Designing an antibody against a tail assembly chaperone

The binder covers a surface of the tail assembly chaperone where helices bearing hydrophobic and basic side chains meet an acidic loop. In the starting model it also reaches the target's C-terminal tail. All structures and outcomes here are computational predictions, and none has been checked by experiment.

Target sequence: MPVMKKEIELDDGRKIWVRQASGMERLKITNIQGKAFRKMRHAGSPEDWTDEQNEEFALIVDEMGGGIESQISTWVPPCILDEDIDPNMLTFDELNTILQFVRGDDTEGSVPFQSSS

Starting antibody Fv: VH: QVHLVQSGSELKKPGASVKVSCKASGYGYIVLEIKWVRQAPGQGLEWMGWIITDTGKPAYAQGFTGRFVFSLDTSVDTAFLEISSLKTEDTGIYYCATVEIKVLPDGRLDLTDRHVWGRGTLVTVSS VL: QSVLTQPPSASGTPGQSVNISCSGSSSNIGKYFVYWYQQLPGTAPKLLIYRDDERPSGVPDRFSGSKSDTSASLAISGLRSEDEADYYCATWDSDGKTRLFGGGTKLTVL

In silico complex, binder last:
Amino acid sequence: MPVMKKEIELDDGRKIWVRQASGMERLKITNIQGKAFRKMRHAGSPEDWTDEQNEEFALIVDEMGGGIESQISTWVPPCILDEDIDPNMLTFDELNTILQFVRGDDTEGSVPFQSSS
Amino acid sequence: QVHLVQSGSELKKPGASVKVSCKASGYGYIVLEIKWVRQAPGQGLEWMGWIITDTGKPAYAQGFTGRFVFSLDTSVDTAFLEISSLKTEDTGIYYCATVEIKVLPDGRLDLTDRHVWGRGTLVTVSS
Amino acid sequence: QSVLTQPPSASGTPGQSVNISCSGSSSNIGKYFVYWYQQLPGTAPKLLIYRDDERPSGVPDRFSGSKSDTSASLAISGLRSEDEADYYCATWDSDGKTRLFGGGTKLTVL
Repeated sequence: MPVMKKEIELDDGRKIWVRQASGMERLKITNIQGKAFRKMRHAGSPEDWTDEQNEEFALIVDEMGGGIESQISTWVPPCILDEDIDPNMLTFDELNTILQFVRGDDTEGSVPFQSSS
Repeated sequence: QVHLVQSGSELKKPGASVKVSCKASGYGYIVLEIKWVRQAPGQGLEWMGWIITDTGKPAYAQGFTGRFVFSLDTSVDTAFLEISSLKTEDTGIYYCATVEIKVLPDGRLDLTDRHVWGRGTLVTVSS
Repeated sequence: QSVLTQPPSASGTPGQSVNISCSGSSSNIGKYFVYWYQQLPGTAPKLLIYRDDERPSGVPDRFSGSKSDTSASLAISGLRSEDEADYYCATWDSDGKTRLFGGGTKLTVL
């Protein structure tokens, strides 16, 4: 079930164990991002997006339930393996660090191409 | 970081065909498009067009709508450029290029861009 | 089709500054971001300036970009022999579907 685990040190020196999201947990965010990119085709290549278009993309992701608040509230708590840790008491930097590991951004790479079949 | 690995040099006769490959790899990044750029010997960069990796839909620059075909094999993250009915004026270096894309946790893209180019594939067409 | 015009060559001595111009129109340079690429002999182009005036990580601050409604400029201060290369500007044409490259400028450091 969990693919990988990692020990993360909190700002107060406590150490906690976290796991990566499962394949099913990751699929929701990947699908939301893919739909958001398709809704942004009018803006052309992302390399040329203005700040307003980048914000438009983020709002589309958020409206679909893929924003950072939804990712943190949905994914982070079940991935914290230490039952004594209250996610509501963690700093944003700690939550973001946990989220990056939960998403698999730094361990198992995303496939460079997104398949559209 | 994204890397683009292109196939090796090709020596062809006029009338033949060639298929250049461009394999993408990289952890934590998304490749949404592969751009193709030609550079004839001693000349500047020439836009050929691009292919959208999500749909596989190509867009060709004017002048490249005939003998040039962009395609993908998403099972191996590889883009292809096929040139048919080769002419001597097709001689040049063919580059694939992309932009590294990362979606940040807040939903925004990291726009501190790195443009990634393959090393180029030399295609020589001579009789 | 629209054209981005660069001088075919430029030169300077070590330690001097040089500007490389890129002339276009309000419908391309005035509408879309301008990018600059450095191409060292025998190598693929490398991004030098993006979004008109931003530098990627690892590009020294002696390289800078600027633009007006119809033209762009790459400035290189403190010239070094390793700056000897071809330099290309790029942007989108008015339709947003065709990438334009300037003809390139060969920089010689004497």

Binder residues are marked HC (heavy chain) or LC (light chain); unmarked residues are the target's. Numbering is sequential along each chain. Each mutant is compared with the parent sequence, the best design so far, and its mutations are kept only if it improves on that parent.

1. With HC V103L and HC L109F, predicted affinity falls sharply. In the parent these CDR-H3 residues both rest against F37 and F57, while their backbones hydrogen-bond to R103 and N54, respectively. The mutant cannot be placed reliably. Larger side chains may crowd this aromatic patch, though their separate effects are unknown.

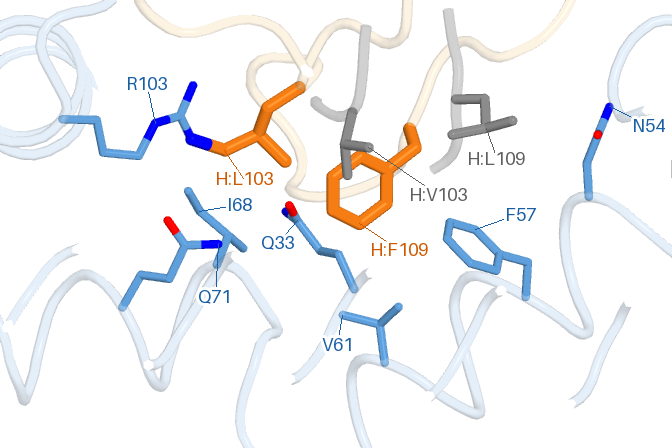
HC V103L and HC L109F near target Q33, N54, F57 and R103, with old side chains gray, new ones orange and target residues blue. Here and below, any dashes link polar atoms that lie close in one sampled model; only those that persist from model to model count as bonds in the text.

2. HC E33K with HC D106G gives much lower predicted affinity. HC E33, in CDR-H1, hydrogen-bonds to S45 but lies near the like-charged E47; HC D106 only grazes A58 and I68. Lysine might seem a natural partner for E47, yet no dependable pose emerges. Losing the serine bond or loosening CDR-H3 with glycine could be responsible.

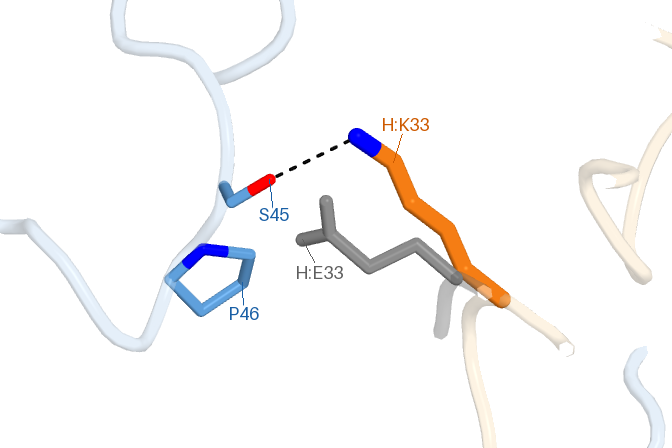
HC E33K beside target S45 and P46.

3. Predicted affinity falls for HC Y27Q plus HC D106M. The CDR-H1 tyrosine lies against G109 in the tail, and glutamine lacks its broad ring. The mutant's placement is uncertain, and these sparse contacts do little to explain the loss.

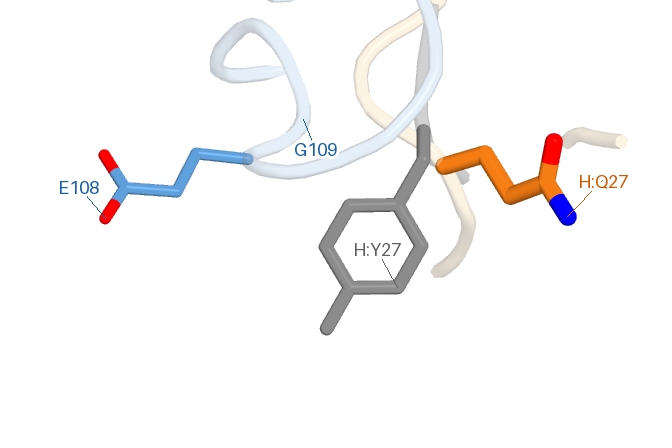
HC Y27Q, overlaid on the earlier design's pose, near target E108 and G109.

4. Combining HC Y29W and LC R51W lowers predicted affinity greatly. HC Y29 merely brushes the tail, whereas LC R51, in CDR-L2, hydrogen-bonds to the backbone of E47 and W49. The model finds no convincing arrangement. Tryptophan is probably a poor substitute for a flexible, positive donor beside an acidic loop.

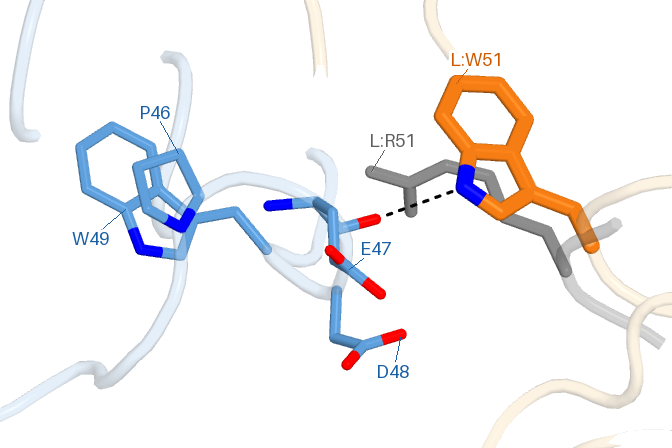
LC R51W beside the target loop from P46 to W49.

5. HC Y29K and LC W92F leave predicted affinity about the same. Lysine gains a hydrogen bond to the D105 backbone, and HC D54 gains one to S116. In CDR-L3, phenylalanine still covers D48 but lacks the indole NH that bonded to it. Gains and losses may cancel, and the parent stays.

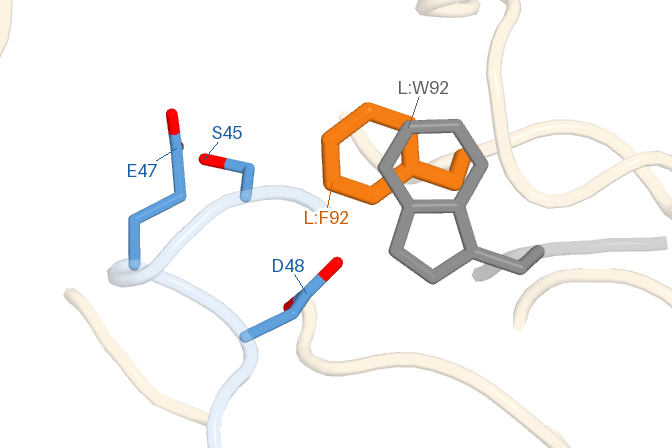
LC W92F near target S45, E47 and D48.

6. For HC P105W with LC R51S, predicted affinity is far lower. The CDR-H3 proline sits against I68 and shares a backbone hydrogen bond with it. No trustworthy pose results. Tryptophan may be too large there, and serine is probably too short to replace the arginine's bonds to the loop.

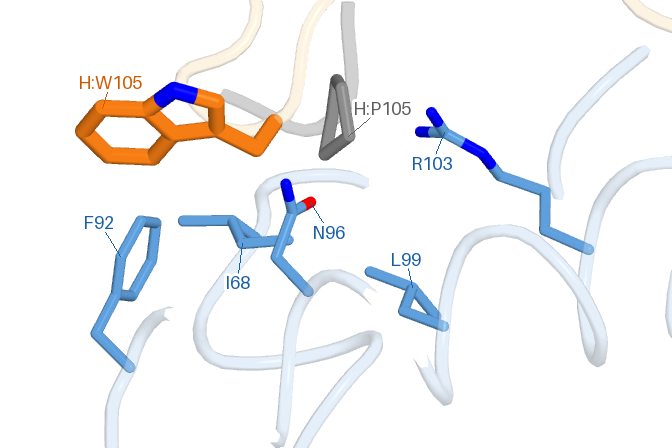
HC P105W among target I68, L99 and R103.

7. HC V99R and HC L104K bring a steep fall in predicted affinity. HC V99, at the base of CDR-H3, touches E47, and HC L104 skims R103. The complex is left unresolved. E47 already forms salt bridges with HC K35 and LC R99, so another arginine may crowd it, while the lysine may repel R103.

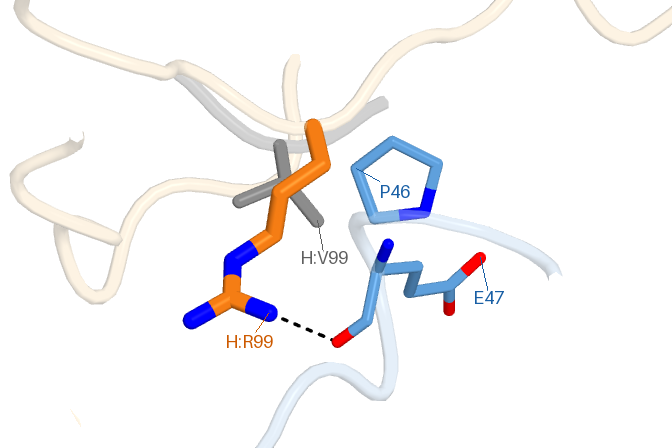
HC V99R beside target P46 and E47.

8. Predicted affinity is lower with HC L32A and HC D54L. HC L32 contacts F37 and P46, and HC D54, in CDR-H2, forms salt bridges with R38 and R41. The mutant has no well-defined pose. Alanine offers less hydrophobic surface and leucine cannot pair with arginine, so either could cost.

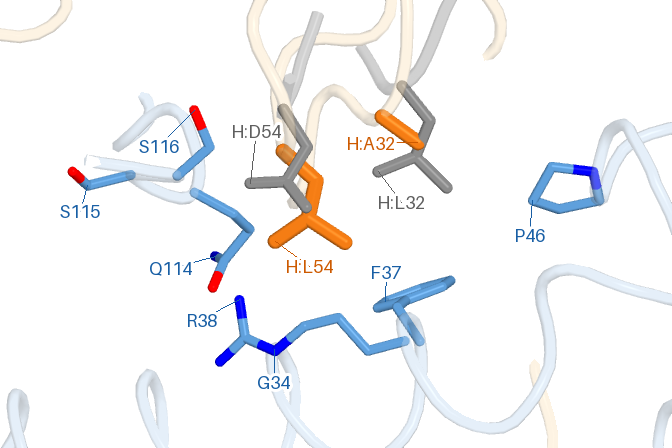
HC L32A and HC D54L near target F37, R38 and P46.

9. HC T53V together with HC L104F lowers predicted affinity. The CDR-H2 threonine leans on F113, a contact that similarly shaped valine might be expected to keep, and HC L104 is peripheral. The model cannot settle the mutant's position, and the contacts offer no clear reason.

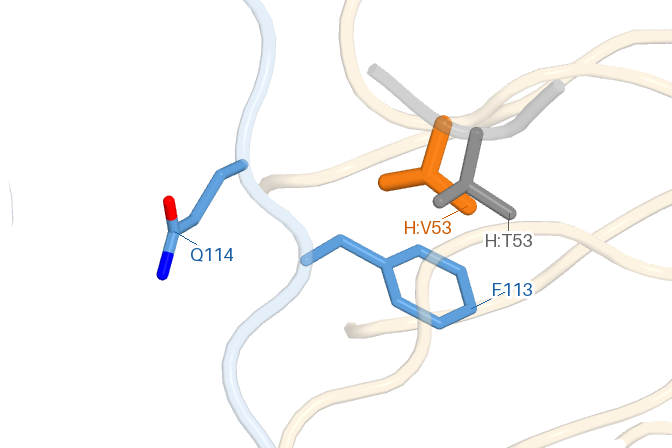
HC T53V beside target F113 and Q114.

10. With HC I101Y and HC L111V, both in CDR-H3, predicted affinity is essentially unchanged. Tyrosine keeps isoleucine's contact with P46 and adds a hydrogen bond to S45, while the shorter valine nearly loses touch with N54. These effects may offset each other; the starting sequence remains the parent.

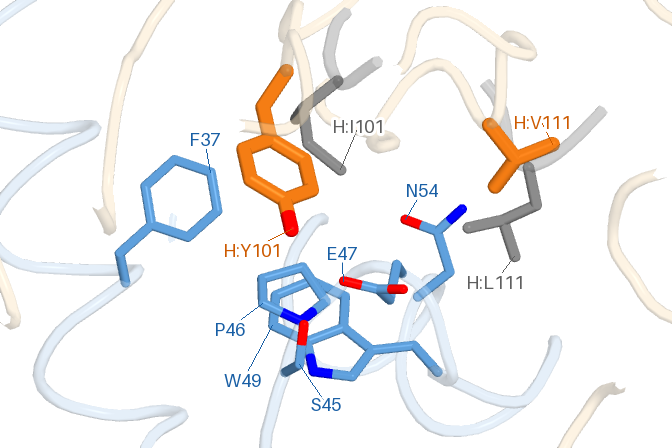
HC I101Y and HC L111V near target S45, P46 and N54.

11. HC P105A raises predicted affinity. Alanine keeps proline's contact with I68, adds one with R103, and exchanges the backbone hydrogen bond to I68 for one to Q71. Removing the ring frees a backbone NH and may let the loop settle against the helices. A preference for small residues would also fit mutant 6. This becomes the parent sequence.

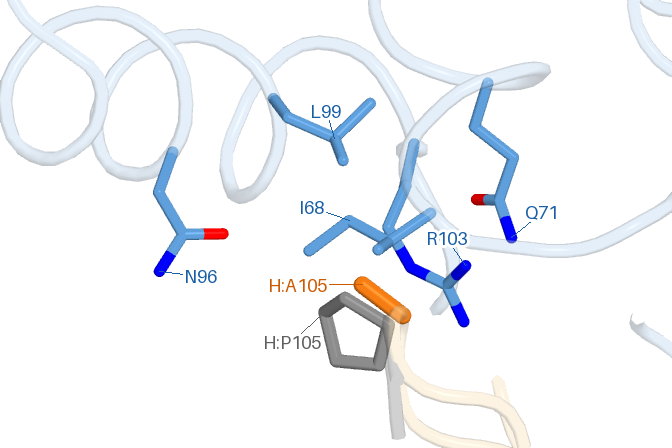
HC P105A among target I68, Q71 and R103.

12. Predicted affinity rises with HC G107A and LC F33Y. The CDR-H3 glycine scarcely reaches F57 and A58, but alanine nestles against both and V61. In CDR-L1, tyrosine covers D48 as phenylalanine did. Elsewhere, HC L111 gains contact with E47, HC R108 leaves N54, and HC D54 loses its salt bridge to R38. The new methyl group plausibly fills a hydrophobic gap, although neither mutation is tested alone. Both carry forward.

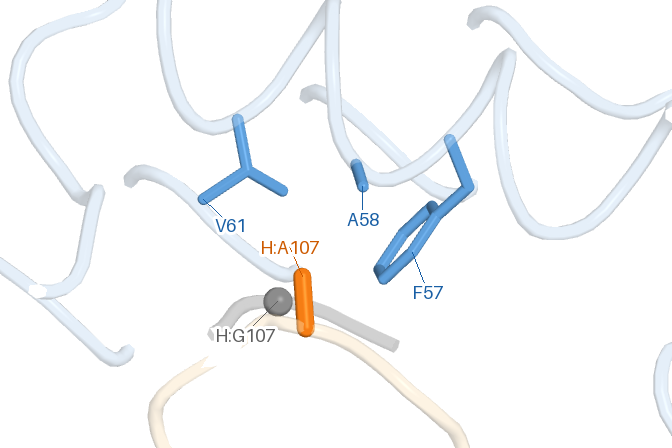
HC G107A beside target F57, A58 and V61.

13. HC V103A alone sends predicted affinity far lower. Valine fits against Q33, F37 and F57; with alanine, no credible pose is found. Trimming the side chain probably leaves a hollow. Alongside mutant 1, this suggests that the site suits valine's size closely.

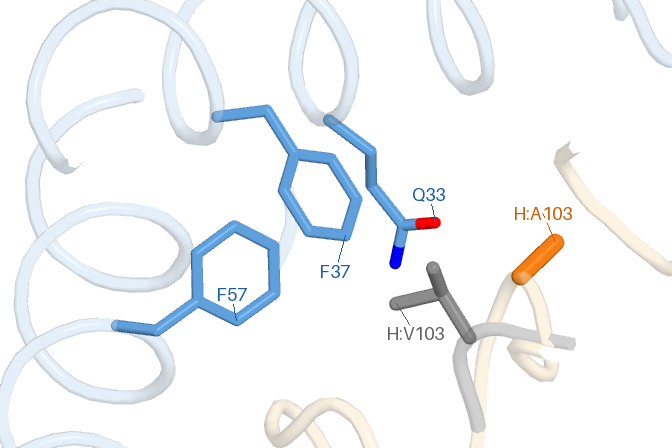
HC V103A beside target Q33, F37 and F57.

14. HC V31L plus HC R108H gives higher predicted affinity. The CDR-H1 valine touches P112 and F113 and makes a backbone hydrogen bond to P112, but leucine holds no lasting contact. In CDR-H3, histidine hydrogen-bonds to E55 where arginine had no stable partner, and the HC D54 salt bridge to R38 returns. These polar gains may outweigh the lost tail contacts. The pair joins the parent sequence.

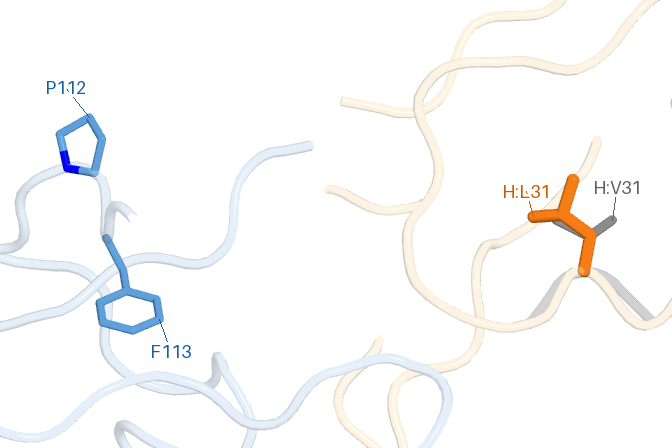
HC V31L near target P112 and F113.

15. Predicted affinity drops steeply with HC E33Y and LC R51F. Tyrosine trades the hydrogen bond to S45 for one to the G44 backbone and spreads across G44, S45 and P46. Phenylalanine touches E47 but cannot keep arginine's bond to the W49 backbone. HC L109 also moves from P46 to F37. Added packing apparently fails to replace the original polar contacts.

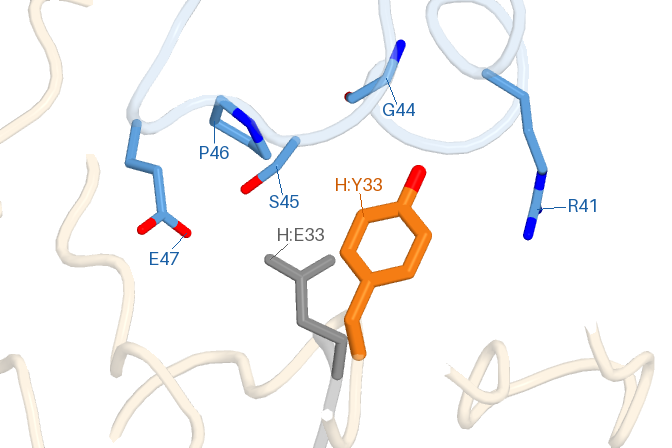
HC E33Y beside target G44, S45, P46 and E47.

16. With HC V99Y and LC R51I, predicted affinity falls. Tyrosine retains contact with E47 and adds hydrogen bonds to its backbone and to S45, but isoleucine gives up the bond to W49 and makes no persistent contact. The pose shifts: HC A107 loses a backbone bond to N54, and HC L109 exchanges P46 for F37. New hydrogen bonds may be worth little when the surrounding fit is disturbed.

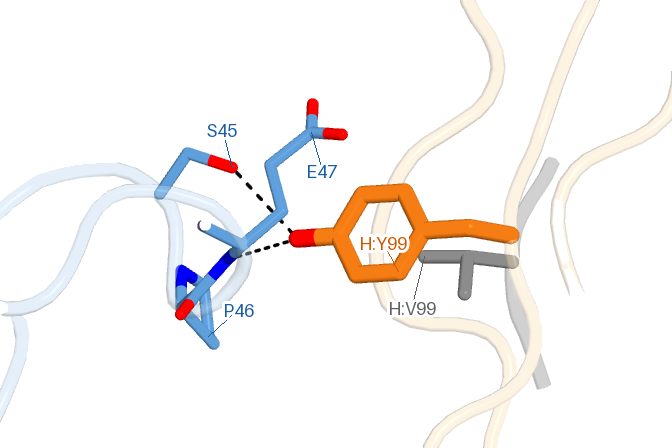
HC V99Y beside target S45, P46 and E47.

17. HC L109Y makes predicted affinity much lower. Leucine lies against P46, W49 and F57, whereas the tyrosine mutant has no reliable placement. As the phenylalanine in mutant 1 also suggests, a rigid aromatic ring probably fits this hydrophobic site poorly.

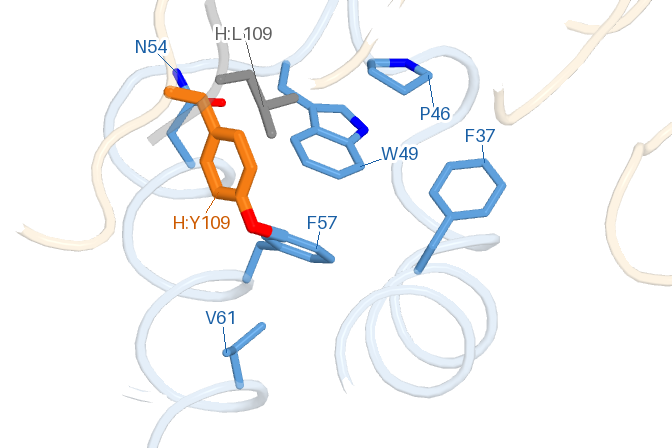
HC L109Y among target P46, W49 and F57.

The best design is mutant 14, carrying HC V31L, HC P105A, HC G107A, HC R108H and LC F33Y. Its predicted affinity is far higher than that of the start, and its interface is modelled with moderate confidence.

Final sequence: VH: QVHLVQSGSELKKPGASVKVSCKASGYGYILLEIKWVRQAPGQGLEWMGWIITDTGKPAYAQGFTGRFVFSLDTSVDTAFLEISSLKTEDTGIYYCATVEIKVLADAHLDLTDRHVWGRGTLVTVSS VL: QSVLTQPPSASGTPGQSVNISCSGSSSNIGKYYVYWYQQLPGTAPKLLIYRDDERPSGVPDRFSGSKSDTSASLAISGLRSEDEADYYCATWDSDGKTRLFGGGTKLTVL

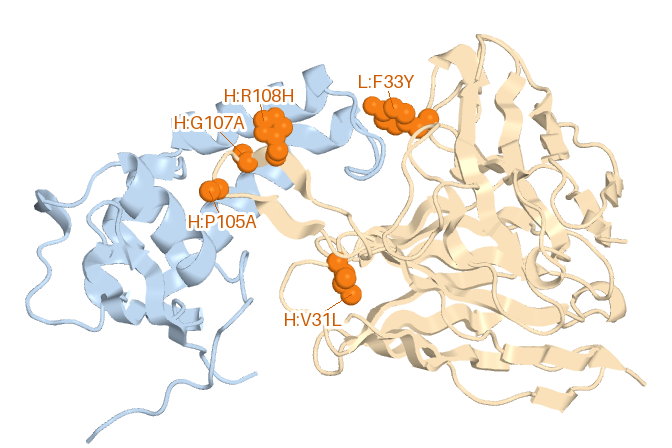
The final complex, with the target pale blue, the binder pale orange and side chains that differ from the start as orange spheres.

Against this target, the predictions favor a closely fitted, aliphatic CDR-H3. Valine suits HC 103 against F37 and F57, leucine suits HC 109 against P46, W49 and F57, and alanine suits HC 105 beside I68. Single mutations support these choices. Alanine at HC 107 against V61 and histidine at HC 108 facing E55 are supported only in pairs.

Around this core, the predictions favor polar partners for the acidic loop: HC E33 for S45, HC K35 for E47, LC Y35 for D48 and LC R51 for the W49 backbone. Every mutant replacing LC R51 has lower predicted affinity, though each carries a second mutation. An acidic HC 54 complements R38 and R41, while the early contacts with the tail around F113 appear dispensable. The changes to avoid are resizing HC 103, placing aromatic rings at HC 105 or HC 109, enlarging HC 99, and trading the loop's polar partners for hydrophobic bulk.